The target is a bacterial MaoC family dehydratase.

Target sequence: MTAPTSTSLVGTELPDLHPDEVTRATLALFAGASGDHNPIHIDTDAARAAGFDDVLAHGMLSMAFLGRLVTSWVPLGAVRSLKARFSAMTPVHARPHCTGRVTAVEQGADGELLARIALAVRLADGTLTVRGEAVVAADSLPTT

Starting minibinder: MSRITVDLEKRELTIEVDPKDPEPLLTIVALRYPGAEGLSPERREEIKRLIEEKAPDLPKIARAFSGY

A model of the two together, with the target as the first chain:
């Protein structure tokens, strides 16, 4: 069964993203860039005092991974919205896997086709850390 | 104008992008470079100004999602 076009095909899986390992250095640099200096991301002693085994990634680091994922498909000017819902913690040394699937293509108010894309970030064990959604100009999506 | 909204009960962050002013989204995307290896000192300072001007709550938003 052939879809009408590759850019309008509901169910299309877009190219995924495998960020580098989330190292302690990654977290230190992200703390500086984001302004989130919560010691649970930086200081192992503080993380253990708070009840964790070790330091954790900032939730906003996963939002940054989603931003990187979406802009790997489309130029920034094509993005209409980006949403994230955080559902689990990302431990230090994680190797996140970021994915996107087109769930709808619909006409916007000015006649432009918009693609709605379900986003996910998962750990190696399958744990979903972020569920998200992007809305982009459909004609900006890459053809396969 | 682009808008950032937060629902802490749902643990949800939404960015609505004004195509004429994508800089708030650019601020979030720029954070994908934690080492800032591709950013000049001038660009990093410009991003700080953009955060202060267009997304002044971003550090607070980041802290609200710290445990995730």
């Amino acid at each position: 069964m052939t879809a009408p076009t590759s850019t309008s095909l509901v169910g299309t899986e877009l190219p995924d993203l495998h960020p580098d390992e989330v190292t302690r250095a990654t977290l230190a640099l992200f703390a500086g860039a984001s302004g989130d200096h919560n010691p649970i991301h930086i200081d192992t002693d503080a993380a253990r005092a708070a009840g964790f085994d070790d330091v954790l990634a900032h939730g906003m680091l996963s939002m940054a991974f989603l931003g990187r994922l979406v802009t790997s498909w489309v130029p920034l000017g094509a993005v209409r919205s980006l949403k994230a819902r955080f559902s689990a913690m990302t431990p230090v040394h994680a190797r996140p896997h970021c994915t996107g699937r087109v769930t709808a293509v619909e006409q916007g108010a000015d006649g432009e086709l918009l693609a709605r894309i379900a986003l996910a970030v998962r750990l190696a064990d399958g744990t979903l850390t972020v569920r998200g959604e992007a809305v982009v100009a459909a004609d900006s999506l890459p053809t396969t | 104008m682009s808008r950032i909204t937060v629902d802490l009960e749902k643990r949800e962050l939404t960015i609505e992008v004004d195509p004429k002013d994508p800089e708030p989204l650019l601020t979030i995307v720029a954070l994908r470079y934690p080492g800032a290896e591709g950013l000049s000192p001038e660009r990093r300072e410009e991003i700080k100004r953009l955060i202060e001007e267009k997304a002044p709550d971003l550090p607070k938003i980041a802290r609200a999602f710290s445990g995730y």

Every structure and binding effect described here is computed, not measured.

## Mutant 1

What does R32S, in the binder's first helix, do?

Prediction: The modelled interaction gets stronger, and this mutant becomes the incumbent, the design on which new edits are made. Binder Arg32 hydrogen-bonds to target Thr71; serine instead nestles against target Ala64, Phe65 and Arg68. Binder Ile28 also reaches target Met63 and Ala64, suggesting that a smaller side chain lets the helices sit closer.

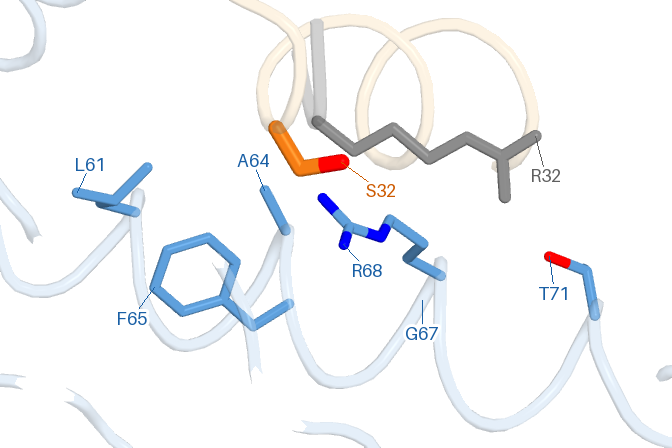
R32S, old side chain gray and new orange, with target Ala64, Phe65, Arg68 and Thr71 in blue. Each close-up shows one of several predicted models, with close polar atoms joined by dashes; a bond that most other predictions lack is treated as absent in the text.

## Mutant 2

How does the same helix take L26F/L31E/Y33E?

Prediction: The edits are predicted to weaken binding greatly, so the incumbent stays. Beforehand, binder Leu26 grazes target Leu76, Leu31 rests on target Phe30, Ala33 and Ser34, and Tyr33 meets target Arg68. The mutant cannot be placed reliably, leaving its contacts unknown. Burying a charge at position 31 is one possible cost.

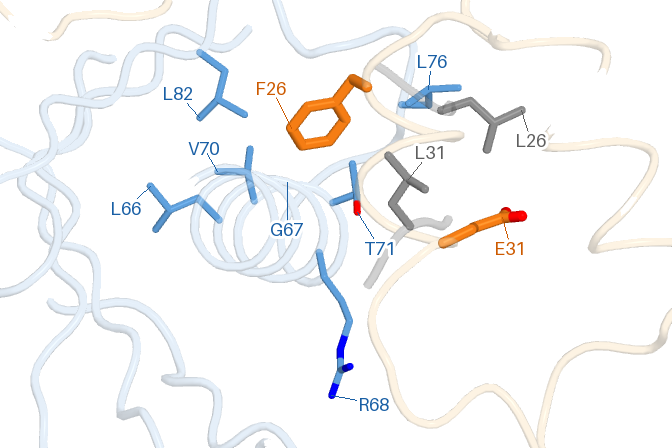
L26F/L31E laid onto the incumbent's pose, with target Arg68, Thr71 and Leu76.

## Mutant 3

What follows from G35V/A62S/G67P, in two loops and the third helix?

Prediction: Predicted affinity increases, and all three edits carry forward. The glycines hardly reach the target, whereas Val35 lies against target Thr26, Leu29 and Phe30, and Pro67 against target Phe52 and Met89. Ser62 keeps alanine's contact with target Met60 and adds a hydrogen bond to target Asp36. Any of these could contribute.

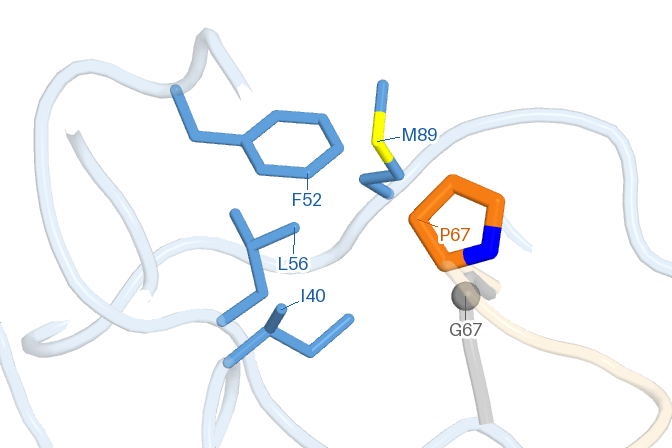
G67P with target Ile40, Phe52 and Met89.

## Mutant 4

Suppose the charges change, with E12K/P67D?

Prediction: The pair is predicted to destabilize the complex and is dropped. On the binder's second strand, lysine replaces an acidic residue beside the positive target Lys83 and Arg85. Asp67 gives up proline's contacts with target Phe52 and Met89. Repulsion, lost nonpolar packing or both may be responsible.

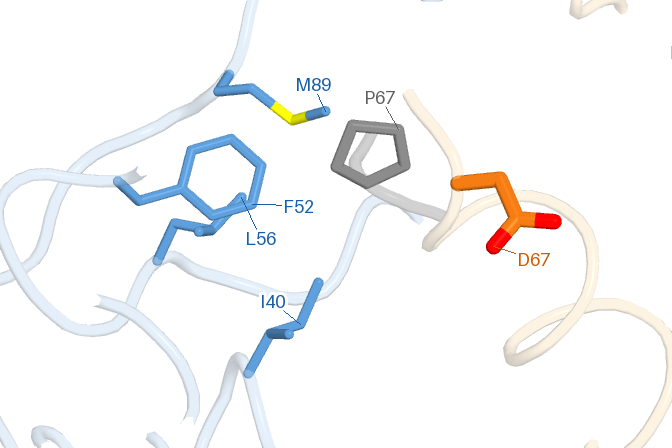
P67D with target Phe52 and Met89.

## Mutant 5

Does L13M, also on the second strand, make a difference?

Prediction: The modelled interaction gets weaker, so leucine stays. Both residues touch target Met60 and Met63 and share a backbone hydrogen bond with target Ala84. The contacts do not explain the result, though ordering the more flexible methionine may carry a cost.

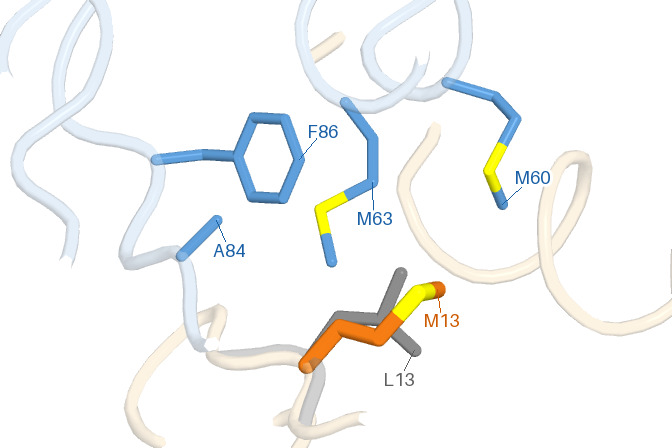
L13M with target Met60, Met63 and Ala84.

## Mutant 6

And what about L13A?

Prediction: Predicted affinity decreases, and leucine is again retained. Alanine keeps the backbone bond to target Ala84 and the contact with target Met63, but falls short of target Met60. Taken with the methionine result, this suggests that both leucine's reach and its shape matter.

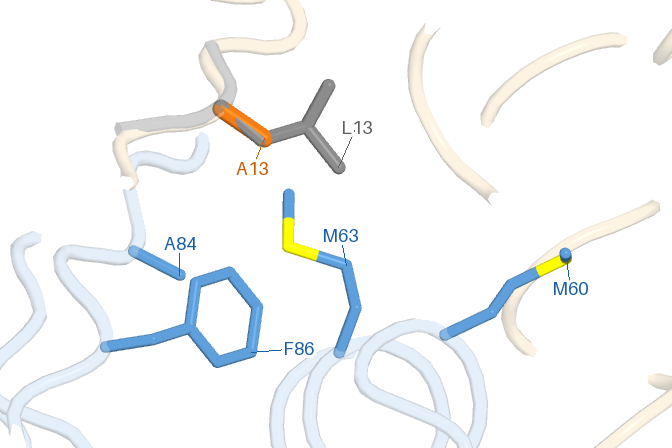
L13A with target Met60, Met63 and Ala84.

## Mutant 7

Where does L31I/R63Y, in the first and third helices, lead?

Prediction: It is predicted to weaken binding, and the incumbent stands. Ile31 still meets target Phe30 and Ala33 but misses Ser34. Tyr63 remains on target Asp36 and adds Asn38, yet lacks arginine's hydrogen bond to the backbone of target Gly35. Either loss could matter.

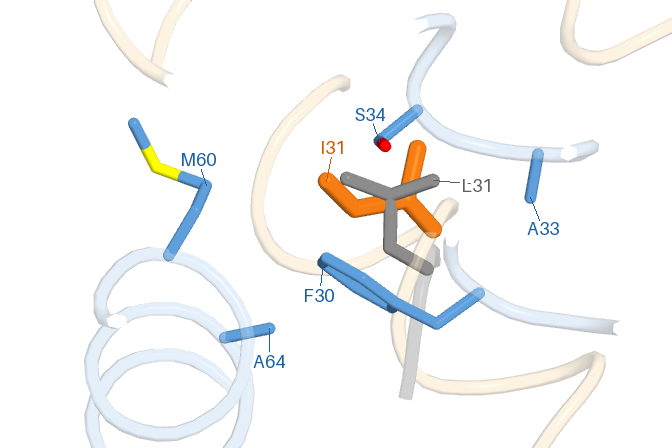
L31I with target Phe30, Ala33 and Ser34.

## Mutant 8

What happens with I28F/P34V in the first helix?

Prediction: The modelled interaction gets much stronger, making this the incumbent. Phe28 retains isoleucine's contacts with target Met63 and Ala64 and extends to Met60; aromatic rings often pack well against methionine. Val34 touches target Ala33, where proline has no lasting contact, and restores a backbone amide hydrogen. The two contributions cannot be separated.

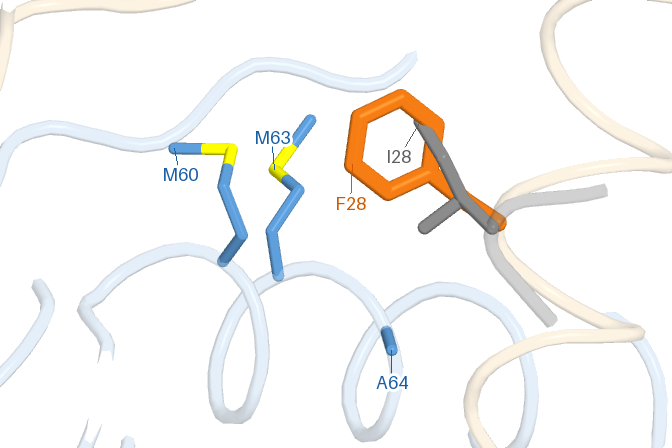
I28F with target Met60, Met63 and Ala64.

## Mutant 9

How does P22I/L25F/G38S compare?

Prediction: Predicted affinity decreases, and none of the edits is kept. In the first helix, Ile22 only brushes target Leu76, on which proline sits. Phe25 adds target Thr71 and Leu82 to leucine's partners, Leu76 and Val79, while loop position 38 stays unengaged. Touching more residues need not mean fitting better.

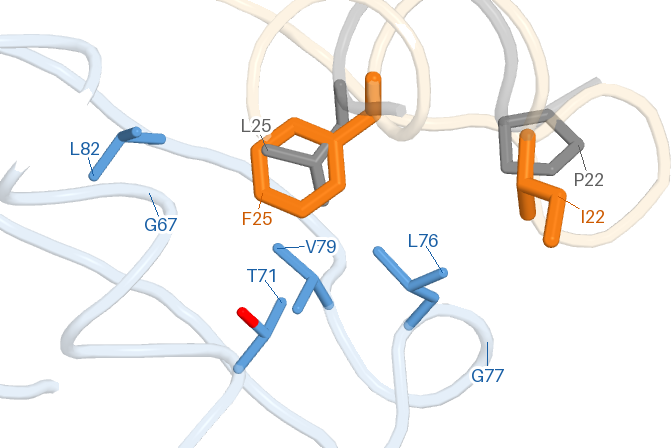
P22I/L25F with target Thr71, Leu76, Val79 and Leu82.

## Mutant 10

What should we expect of T14Y/S32E/P67W?

Prediction: These edits are predicted to destabilize the complex severely, leaving the incumbent in place. Tyr14 adds target Ser81 to threonine's contact with Lys83. Glu32 forms a salt bridge with target Arg68, but binder Tyr33 loses hold of that arginine. Trp67 keeps target Phe52 and trades Met89 for Ala50. All three side chains grow, so crowding may outweigh the salt bridge.

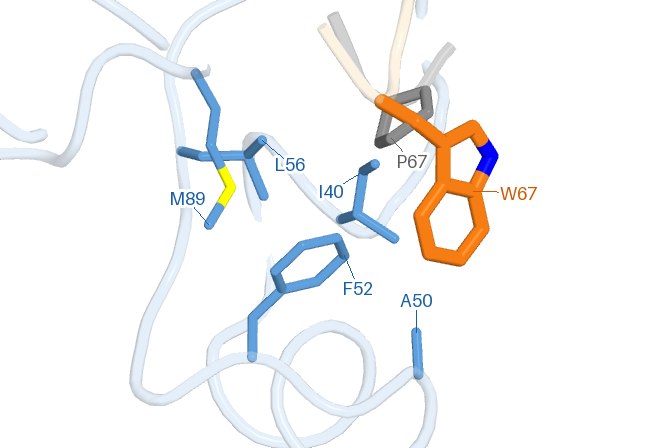
P67W with target Ala50, Phe52 and Met89.

## Mutant 11

What is the effect of E12K/Y33F?

Prediction: Predicted affinity is about unchanged, and the incumbent remains. Phe33 leans on target Arg68 as tyrosine does, so the hydroxyl seems dispensable. Lys12 leaves target Lys83 and skims Ala84 and Arg85. Unless the edits offset each other, this points to P67D as the likelier problem in mutant 4.

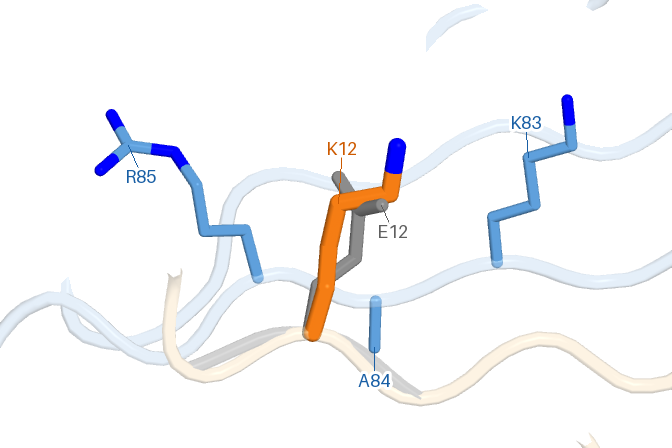
E12K with target Lys83, Ala84 and Arg85.

## Mutant 12

How does K10R/L13V/F28I fare?

Prediction: The modelled interaction gets weaker, and the mutant is set aside. Binder Arg10 keeps lysine's backbone hydrogen bond to target Arg85 but brings like charges together. Val13 and Ile28 both retain target Met63 and lose Met60, with Ile28 also losing target Ala64. Thinner coverage of this nonpolar patch is a plausible cause.

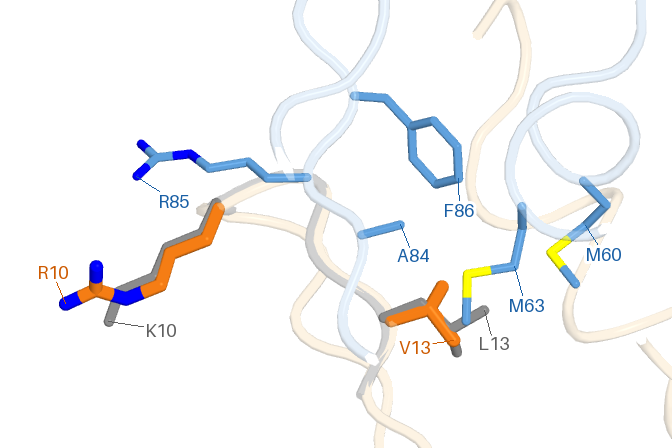
K10R/L13V with target Met60, Met63 and Arg85.

## Mutant 13

What comes of F28H/E37P/S62M?

Prediction: Predicted affinity decreases sharply, so the incumbent holds. His28 puts a more polar ring against target Met60 and Met63 and loses Ala64. Pro37 removes a negative charge near target Asp20. Met62 spreads to target Phe30, Ser34 and His58 but forfeits serine's hydrogen bond to Asp36. The changes at 28 and 62 may outweigh any relief from repulsion.

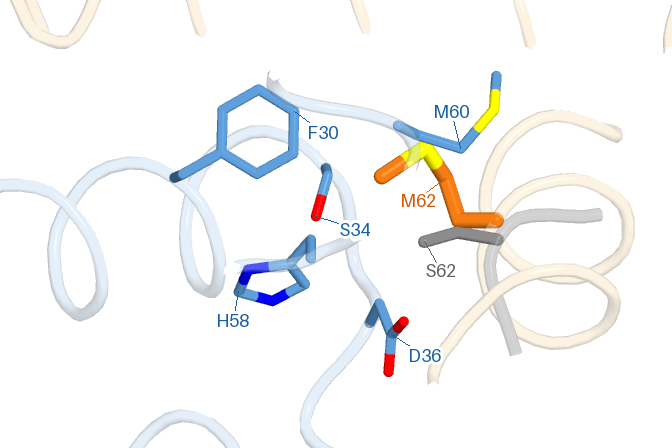
S62M with target Phe30, Ser34, Asp36, His58 and Met60.

## Mutant 14

What if the edits are P19A/L25V/L58W?

Prediction: They are predicted to weaken binding greatly and are discarded. Ala19 loses proline's contact with target Arg80, and Val25 reaches target Leu76 but no longer Val79. Trp58 keeps target Ser34 and adds Met60, while binder Phe28 loses that methionine, perhaps because the two rings compete for space.

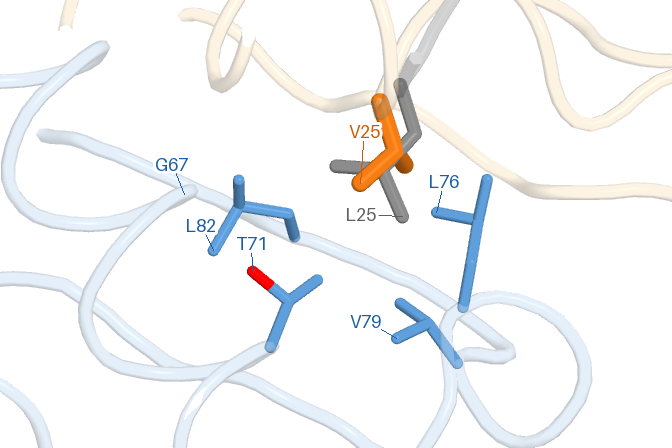
L25V with target Leu76 and Val79.

## Mutant 15

How does the first helix respond to E23L/L25F?

Prediction: The pair is predicted to destabilize the complex, and the incumbent is kept. Position 23 makes no persistent target contact either way. Phe25 extends beyond target Leu76 and Val79 to Gly67, Thr71 and Leu82. With mutant 9, this hints that the ring is too bulky, though neither tests L25F alone.

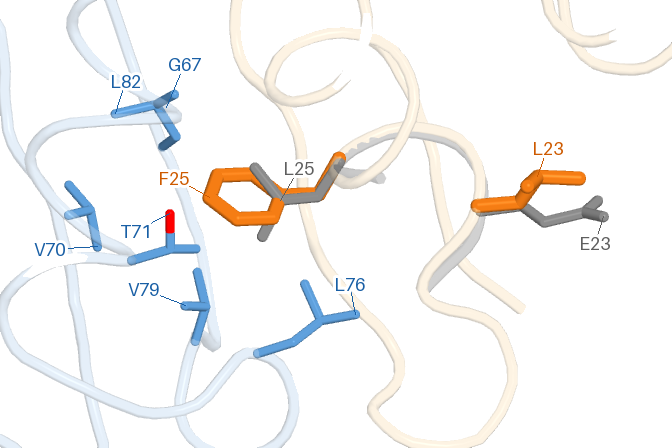
E23L/L25F with target Gly67, Thr71, Leu76, Val79 and Leu82.

## Mutant 16

What does E12K/L25H/L58Y bring?

Prediction: The modelled interaction gets much weaker, and the edits are not adopted. Lys12 again leaves target Lys83. His25 brings polarity to target Leu76 and loses Val79. Tyr58 adds target Met60 to Ser34, as binder Phe65 loses that methionine. Since E12K appears tolerated in mutant 11, suspicion falls on the other two edits.

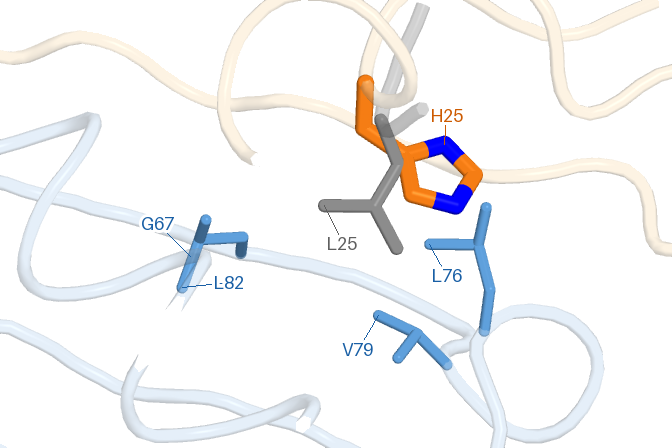
L25H with target Leu76 and Val79.

## What the target wants

The best design carries I28F/R32S/P34V/G35V/A62S/G67P, and its predicted affinity is far above that of the starting design.

Final sequence: MSRITVDLEKRELTIEVDPKDPEPLLTFVALSYVVAEGLSPERREEIKRLIEEKAPDLPKISRAFSPY

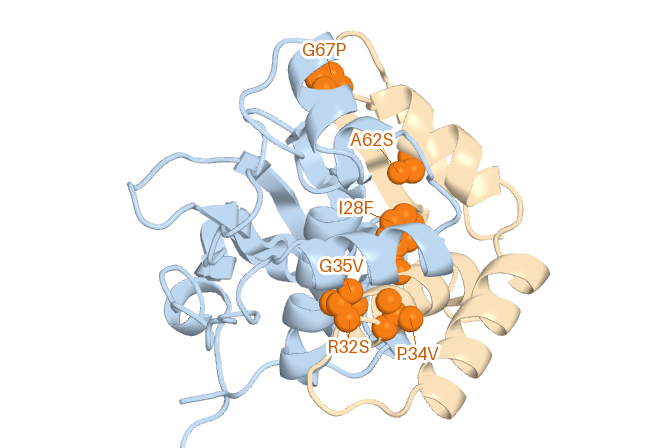
The final complex, target pale blue and binder pale orange, with side chains changed from the start as orange spheres.

The predictions favor a binder strand whose residues 11, 13, 15 and 17 pair through the backbone with target Phe86, Ala84, Leu82 and Arg80. Beside it, they favor nonpolar cover for target Met60 and Met63 from binder Leu13 and Phe28. A small serine suits binder position 32, against target Ala64 and Arg68.

Only Leu13 and Ser32 are supported by single edits. Combined edits suggest leucine at binder 25 for target Leu76 and Val79, and binder Leu31, Val34 and Val35 around target Phe30 and Ala33. They also favor a small hydrogen-bond donor at binder 62 for target Asp36, and proline at 67 for target Phe52 and Met89.

The predictions argue against trading binder Leu13 for methionine or something shorter. More tentatively, they disfavor charge at binder 31 or 67, histidine at 25 or 28, and extra bulk at 25, 32, 58, 62 or 67, even when it brings new contacts.